# Nanobody substitutions at the surface of RelE

The target was RelE, the toxin of the bacterial RelE/RelB toxin-antitoxin system. The site lay along its C-terminal helix, where arginines mix with hydrophobic side chains, and extended onto a neighbouring strand and a helix near the N-terminus.

Target sequence: MSIMTLLPRFVEFVFLPSFERTAEGVLSESDIRELECTLLENPREGPVMRGTGGVRKARAAIEGRGKSGSARVIYLYVEARAKIYFLLCFPKNEQANLTPEQTRRIRMLVAQLEAEE

Starting nanobody: QVQLQESGGGLVQAGGSLRLSCTTSGFIYRYDQISWFRQAPGEEREFVGAIMYGSGVTDYADSVKGRFTISRDNAKNTFYLQMNSLKTEDTAVYYCAREVLGLLASPDDVWGQGTQVTVSS

The two are predicted to dock like this:
């Protein structure tokens, strides 16, 4: 275990409009901060979603909803630029997987985000 | 208000080529896409290909990859769909669309009126 694995990561969190719209009324500021802390420790926490070009799915606990209160957060980690993009939020069980249309749109967006310097 | 108008459709023999145009007006954000869809009678609308407005990165449906190419002329606010090696199954009404940034279909997405492409054998 190297000392570098104990250091905090410096990551910029970028909130896309689609995340802001879907997270409104679902996740509080403190729910989002908790998720940010989790992802700072392990940006690759969530498994990669097939067909998206590297987008990941994470679970965010919703304060005050009991044991079953959670939401899925769709995000992209771009290690080269130390950025995590929050893309979309679904309340638990509202949507299990991305639709084909969402997957298509996300592939194009990922390609754009990864091409930017 | 964003508006889109397709043109260039027509009758063409199998194996031939055709170029469709999508003339745009209004503001288009760099993370929006200009997309092409097609719909044959009795079928659901099918994605053909798209180009990111800002970067120019493209993607295509497997059924047209290698045969269709999207390009742009920013001076004319026009996007093109170059269709080569056309097959009878490419017969459809072709639509261009400006799809707004986001992972969800949006009321702000804008569609053209469509242009008919007919490929005869």
């Amino acid at each position: 275990m190297s000392i570098m694995t104990l250091l905090p990561r410096f990551v910029e969190f970028v909130f896309l409009p689609s995340f802001e719209r879907t997270a409104e009324g679902v996740l509080s500021e403190s729910d989002i901060r908790e998720l940010e802390c989790t992802l700072l420790e392990n940006p690759r926490e969530g498994p990669v979603m097939r067909g998206t070009g590297g987008v990941r799915k994470a679970r965010a606990a919703i304060e005050g909803r009991g044991k079953s209160g959670s939401a899925r957060v769709i995000y992209l980690y771009v290690e080269a630029r130390a950025k995590i993009y929050f893309l979309l939020c679904f309340p638990k069980n509202e949507q299990a997987n991305l639709t084909p249309e969402q997957t298509r749109r996300i592939r194009m967006l990922v390609a754009q985000l990864e091409a930017e310097e | 208000q964003v508006q889109l108008q397709e043109s260039g459709g027509g009758l063409v023999q199998a194996g031939g080529s055709l170029r469709l145009s999508c003339t745009t007006s209004g503001f288009i954000y760099r993370y929006d896409q200009i997309s092409w869809f097609r719909q044959a009678p009795g079928e659901e609308r099918e994605f053909v290909g798209a180009i990111m407005y800002g970067s120019g990165v493209t993607d295509y449906a497997d059924s047209v990859k290698g045969r269709f190419t999207i390009s742009r002329d920013n001076a004319k606010n026009t996007f093109y769909l170059q269709m080569n090696s056309l097959k009878t199954e490419d017969t459809a009404v072709y639509y261009c669309a400006r799809e707004v940034l986001g992972l969800l279909a949006s009321p702000d997405d804008v569609w053209g009126q469509g242009t008919q492409v007919t490929v005869s054998s």

Numbering is sequential along each chain, with no antibody scheme applied. All structures and effects on binding were computed, reflecting assessments of a predicted interface rather than measurements. Each trial was built on, and compared with, the best design so far, called the template.

## Trial 1: M52Y

M52Y weakened predicted affinity for the target. Met52, in the binder's CDR2, had rested against RelE Met108 and Gln112, whereas the tyrosine variant could not be placed reliably. A rigid ring may have fitted poorly against the helix. The starting design remained the template.

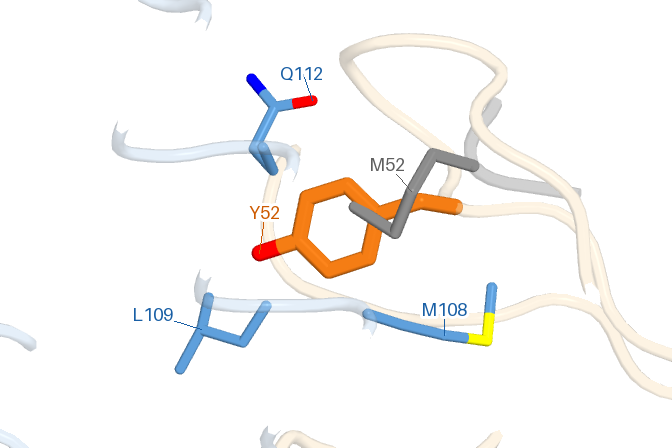
M52Y, with the old side chain in gray, the new one in orange, and target Met108, Leu109 and Gln112 in blue. The close-ups each come from a single predicted structure, whose polar contacts are dashed; the description keeps to bonds found in a majority of the models.

## Trial 2: E99L

The predicted consequence of E99L was greatly strengthened binding. Glu99 in CDR3 had formed salt bridges with RelE Arg104 and Arg105, but also sat near the target's negatively charged Glu101. Leucine kept the packing against Arg105 without carrying a charge, while binder Ala50 reached target Met108 and binder Leu101 gained a backbone hydrogen bond to target Arg21.

Relief from repulsion, and from the cost of stripping water off a carboxylate, probably outweighed the lost salt bridges and a few contacts further along CDR3. E99L was carried forward.

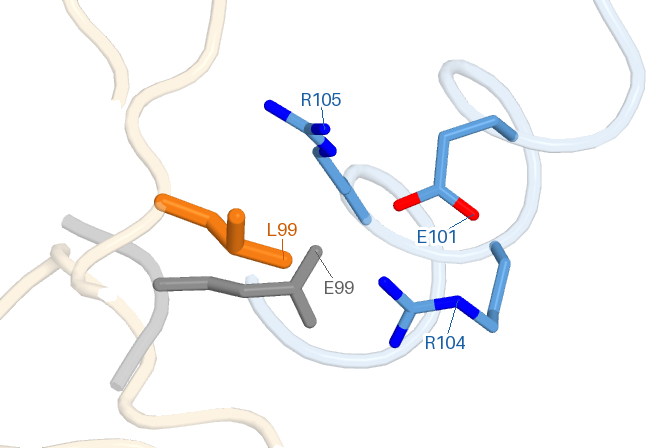
E99L beside target Glu101, Arg104 and Arg105.

## Trial 3: M52F and L101M

After M52F and L101M, the modelled interface was far less stable. Binder Met52 had contacted RelE Met108, Leu109 and Gln112, and Leu101 in CDR3 had nestled among target Ser18, Leu88 and Ile106. No dependable pose emerged, echoing the earlier aromatic at position 52, although this pair alone could not apportion the loss. Neither substitution was kept.

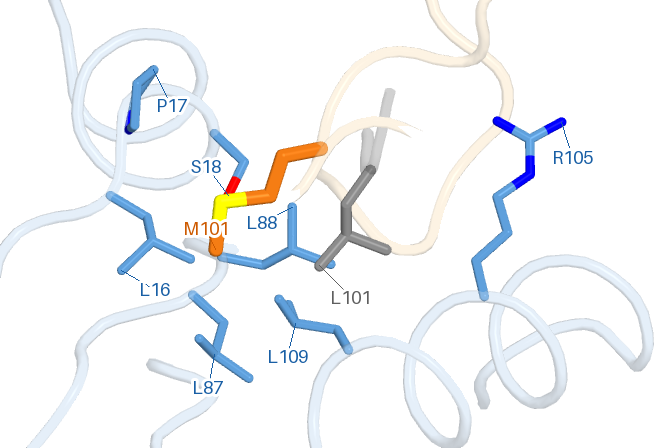
L101M, with the variant laid onto the template's pose, near target Ser18, Leu88 and Leu109.

## Trial 4: L101M

With L101M alone, computed affinity worsened. Methionine retained RelE Ser18 but exchanged Leu88 and Ile106 for Leu16 and Leu109, and the backbone hydrogen bond to target Arg21 disappeared. Branched leucine apparently suited this hollow better, and it stayed. The milder loss suggested that M52F had added to the damage in the previous trial.

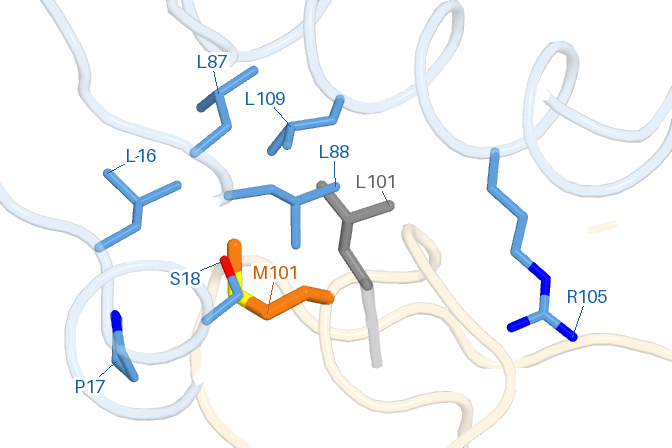
L101M among target Leu16, Ser18, Leu88 and Leu109.

## Trial 5: D59I and D109W

The binder carrying D59I and D109W was predicted to bind far more loosely. Asp59 in CDR2 had lain against RelE Met108, and Asp109 in CDR3 had formed a salt bridge with target Arg105. Replacing that charge partner with a bulky indole was a plausible cause, but the variant had no trustworthy pose and the substitutions were not separated. Both were dropped.

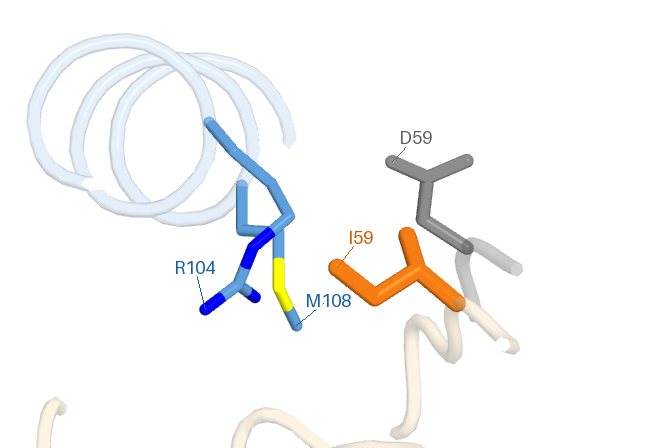
D59I beside target Arg104 and Met108.

## Trial 6: Q33E and L103T

Together, Q33E and L103T improved predicted affinity. In CDR1, Gln33 had touched RelE Arg105 and Met108 and hydrogen-bonded to the Arg105 backbone; glutamate traded these for a salt bridge with target Arg104. In CDR3, the smaller Thr103 kept leucine's contact with target Thr22 but let go of Phe90. The contacts did not reveal which substitution produced the gain. Both entered the template.

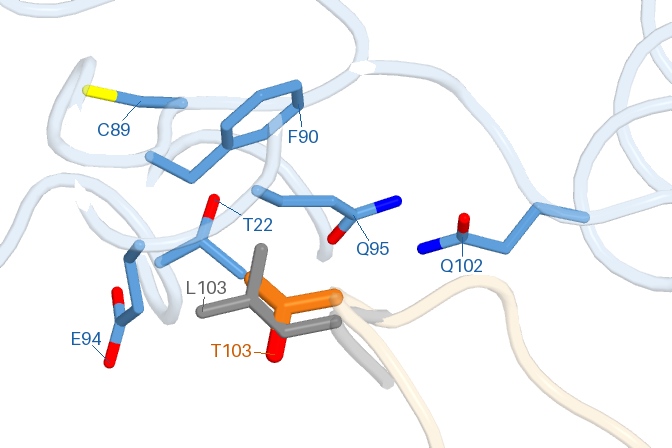
L103T with target Thr22, Phe90 and their neighbours.

## Trial 7: E33Q, G56S and D59E

E33Q, G56S and D59E resulted in stronger computed binding. The restored binder Gln33 recovered its earlier contacts and also hydrogen-bonded to RelE Arg104. Binder Glu59, one methylene longer than aspartate, reached a salt bridge with target Arg107 while staying against Met108. Position 56 in CDR2 made no persistent contact before or after, although neighbouring Val57 now met target Met108 and Gln112.

All three were carried forward, with no way to credit one alone. The result did show that an acid at binder position 33 was dispensable.

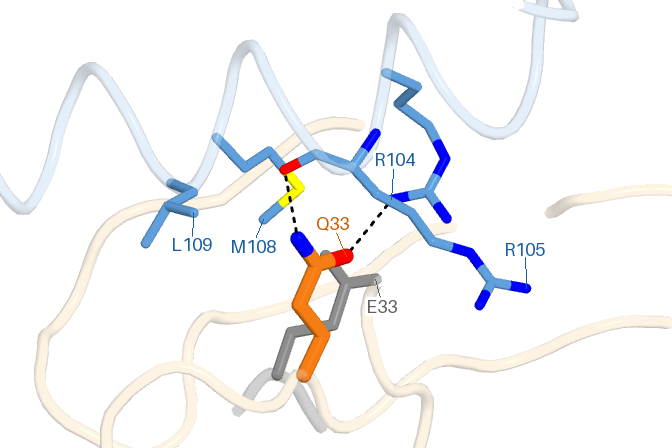
E33Q facing target Arg104, Arg105, Met108 and Leu109.

## Trial 8: T58M

The modelled interface after T58M was plausibly as stable as before. Threonine and methionine at this CDR2 position both only grazed RelE Met108, so the added hydrophobic length seemed to find little to engage. The template kept Thr58.

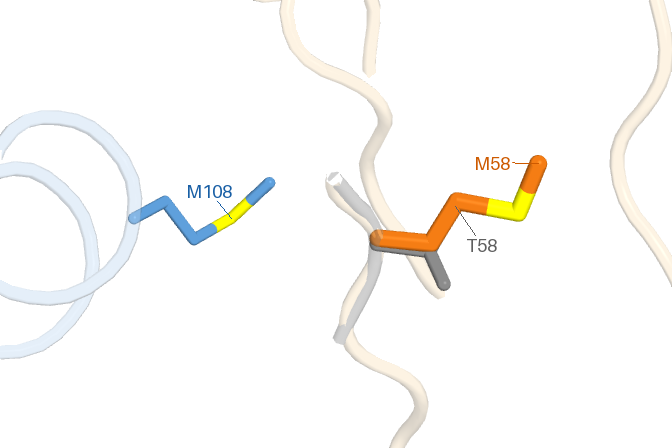
T58M near target Met108.

## Trial 9: Y31W

With Y31W, predicted affinity was essentially maintained. Tyr31 in CDR1 had covered RelE Leu16, Leu109, Gln112 and Leu113 and hydrogen-bonded to Glu116. Tryptophan preserved these interactions and reached target Pro17. Either aromatic could apparently cover the hydrophobic patch while offering a donor to the acid at its edge. Tyrosine stayed.

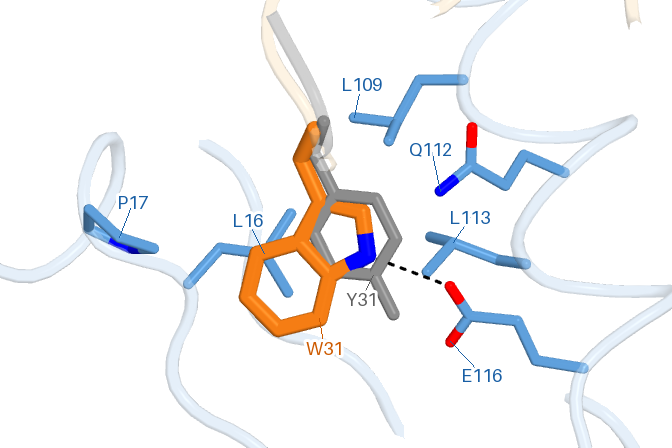
Y31W against target Leu16, Pro17, Leu109, Gln112, Leu113 and Glu116.

## Trial 10: L101K and G102M

With L101K and G102M, the nanobody was expected to bind much more loosely. Lysine abandoned leucine's hydrophobic contacts and brought a positive charge close to RelE Arg21. Binder Met102 took over the packing against target Leu88 and Ile106, but glycine's backbone hydrogen bond to target Gln102 was lost. Repulsion and rearrangement of CDR3 may both have contributed. The pair was discarded.

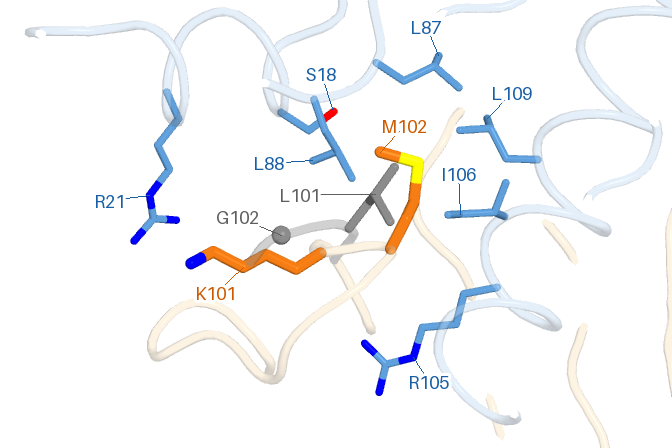
L101K and G102M near target Arg21, Leu88, Arg105 and Ile106.

## Trial 11: M52Q

M52Q left predicted affinity about where it was. Glutamine still lay against RelE Met108 and Gln112, losing Leu109 but adding a hydrogen bond to Gln112. Binder Ser55 and Gln33 each lost a hydrogen bond, perhaps offsetting that gain. Set beside the aromatic variants, this suggested that a slim, flexible shape mattered more here than hydrophobicity. Met52 was retained.

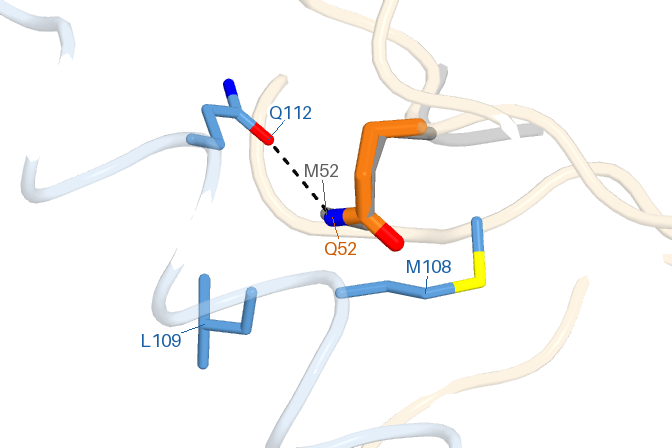
M52Q beside target Met108, Leu109 and Gln112.

## Trial 12: Y29F and L101I

The computed consequence of Y29F and L101I was roughly preserved binding. Phe29 in CDR1 met RelE Pro17 as tyrosine had, without needing the hydroxyl. Binder Ile101 held on to target Ser18, Leu88 and Ile106, kept the backbone bond to Arg21, and added Arg105 and Leu109. That fitted a preference for branched aliphatic side chains, but the template did not change.

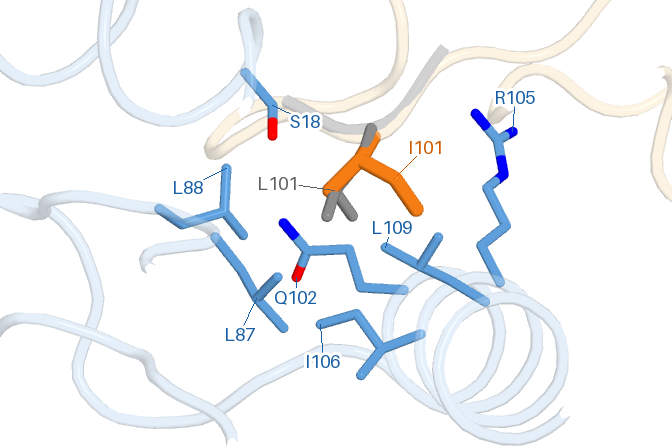
L101I among target Ser18, Leu88, Arg105, Ile106 and Leu109.

## Trial 13: G54E

After G54E, the predicted interface was about as stable as before. This CDR2 position only brushed RelE Gln112 with either residue, and the new carboxylate found no charge partner. Gly54 remained.

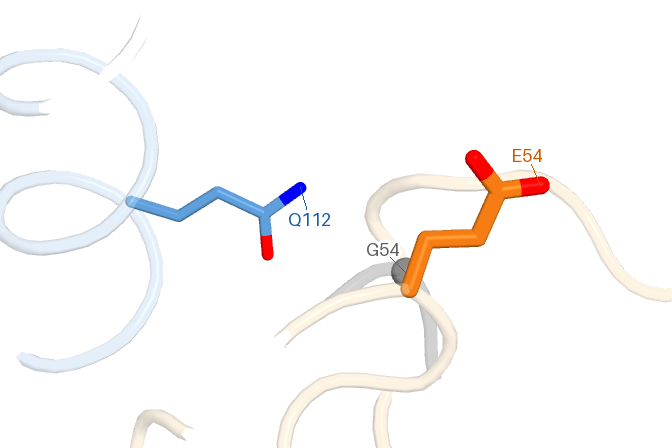
G54E near target Gln112.

## Trial 14: L99D and L104G

With L99D and L104G, modelled affinity worsened sharply. Binder Asp99 formed a salt bridge with RelE Arg105 in place of leucine's packing, while glycine at CDR3 position 104 gave up contacts with target Gln95 and Thr99. The nanobody shifted, its framework Phe47 moving from target Arg104 to Glu101. Losing either leucine could have unseated it, and neither substitution was kept.

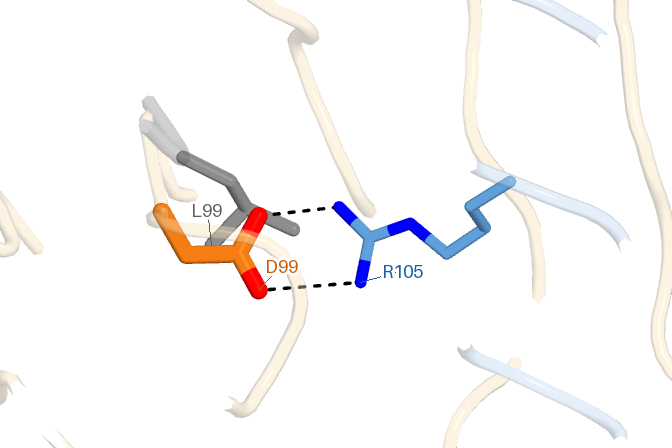
L99D beside target Arg105, with the old binder laid onto the new pose.

## Trial 15: T58Y and E59F

The variant with T58Y and E59F was predicted to bind more loosely. Binder Tyr58 remained peripheral, while Phe59 leaned on RelE Arg104 and Met108 but could not replace the salt bridge to Arg107. Nearby, binder Ser55 and Val57 each lost some packing. The missing charge pair was a likely, though unisolated, cause. The template stood.

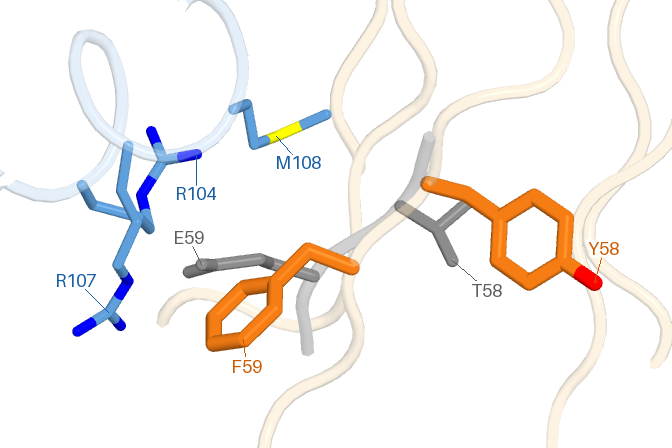
E59F and T58Y with target Arg104, Arg107 and Met108.

## Trial 16: L101P and T103L

L101P and T103L greatly weakened computed affinity. Binder Pro101 scarcely reached the target and lost the backbone hydrogen bond to RelE Arg21. Binder Leu103 settled against target Leu88, Phe90, Leu98 and Ile106, while its CDR3 neighbours lost contacts. Proline, which restricts the backbone and lacks an amide hydrogen, may have distorted the loop, though it was not tested alone. Both were dropped.

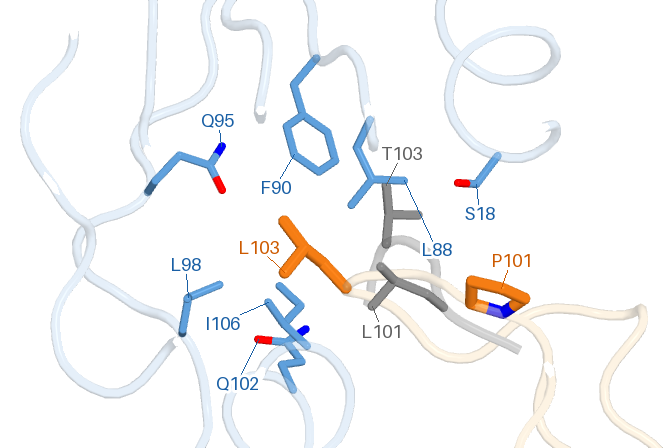
T103L and L101P near target Ser18, Leu88, Phe90 and Ile106, with the old binder laid onto the new pose.

## Trial 17: L99D

The predicted consequence of L99D alone was much weaker binding. Aspartate formed salt bridges with RelE Arg104 and Arg105 but, like the original glutamate, sat close to target Glu101. CDR3 also lost backbone hydrogen bonds to target Arg21 and Gln102 and its contact with Thr22. An acid here seemed to cost more than its salt bridges repaid, even with binder Leu104 intact. Leu99 stayed.

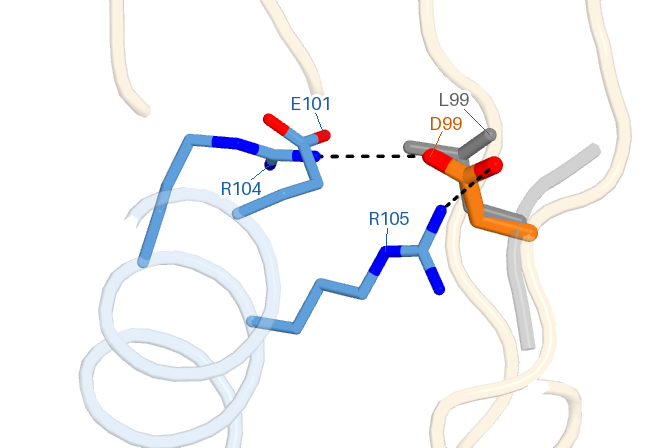
L99D beside target Glu101, Arg104 and Arg105.

## The resulting design and what RelE wanted

The best design came from trial 7. It differed from the start by G56S, D59E, E99L and L103T, and was predicted to bind far better, with a confidently modelled interface.

Final sequence: QVQLQESGGGLVQAGGSLRLSCTTSGFIYRYDQISWFRQAPGEEREFVGAIMYGSSVTEYADSVKGRFTISRDNAKNTFYLQMNSLKTEDTAVYYCARLVLGTLASPDDVWGQGTQVTVSS

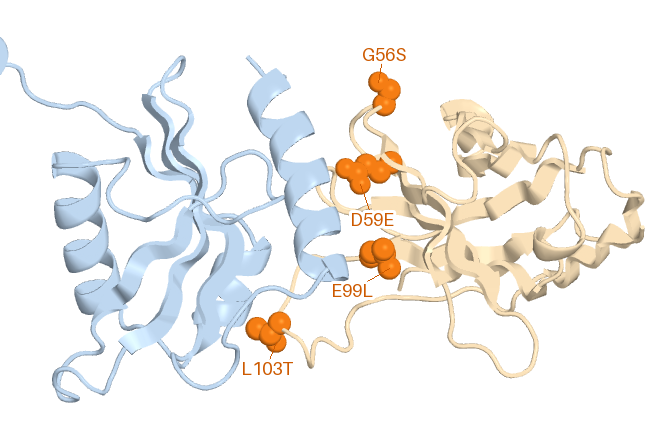
The final complex, with RelE in pale blue, the nanobody in pale orange, and side chains that differ from the start as orange spheres.

In CDR3, the predictions favored uncharged leucine at position 99 against RelE Arg105, and leucine or isoleucine at 101 against target Leu88 and Ile106. In CDR1, they supported an aromatic hydrogen-bond donor at 31, with Gln33 bonding to the target helix. In CDR2, they favored flexible methionine or glutamine at 52 and, less certainly, glutamate at 59 to reach target Arg107. Binder Arg30, Asp108 and Asp109 supplied further salt bridges to target Glu116, Arg21 and Arg105, respectively, while binder positions 54 and 58 each tolerated a substitution without benefit.

The predictions disfavored acids at binder position 99, aromatics at 52 and methionine at 101. Lysine or proline at 101, and hydrophobic replacements for the acids at 59 and 109, also fared poorly, though only tested in pairs. Despite the many arginines at this site, an acid's predicted value appeared to depend on its whole neighbourhood, including nearby like charges and the packing it displaced.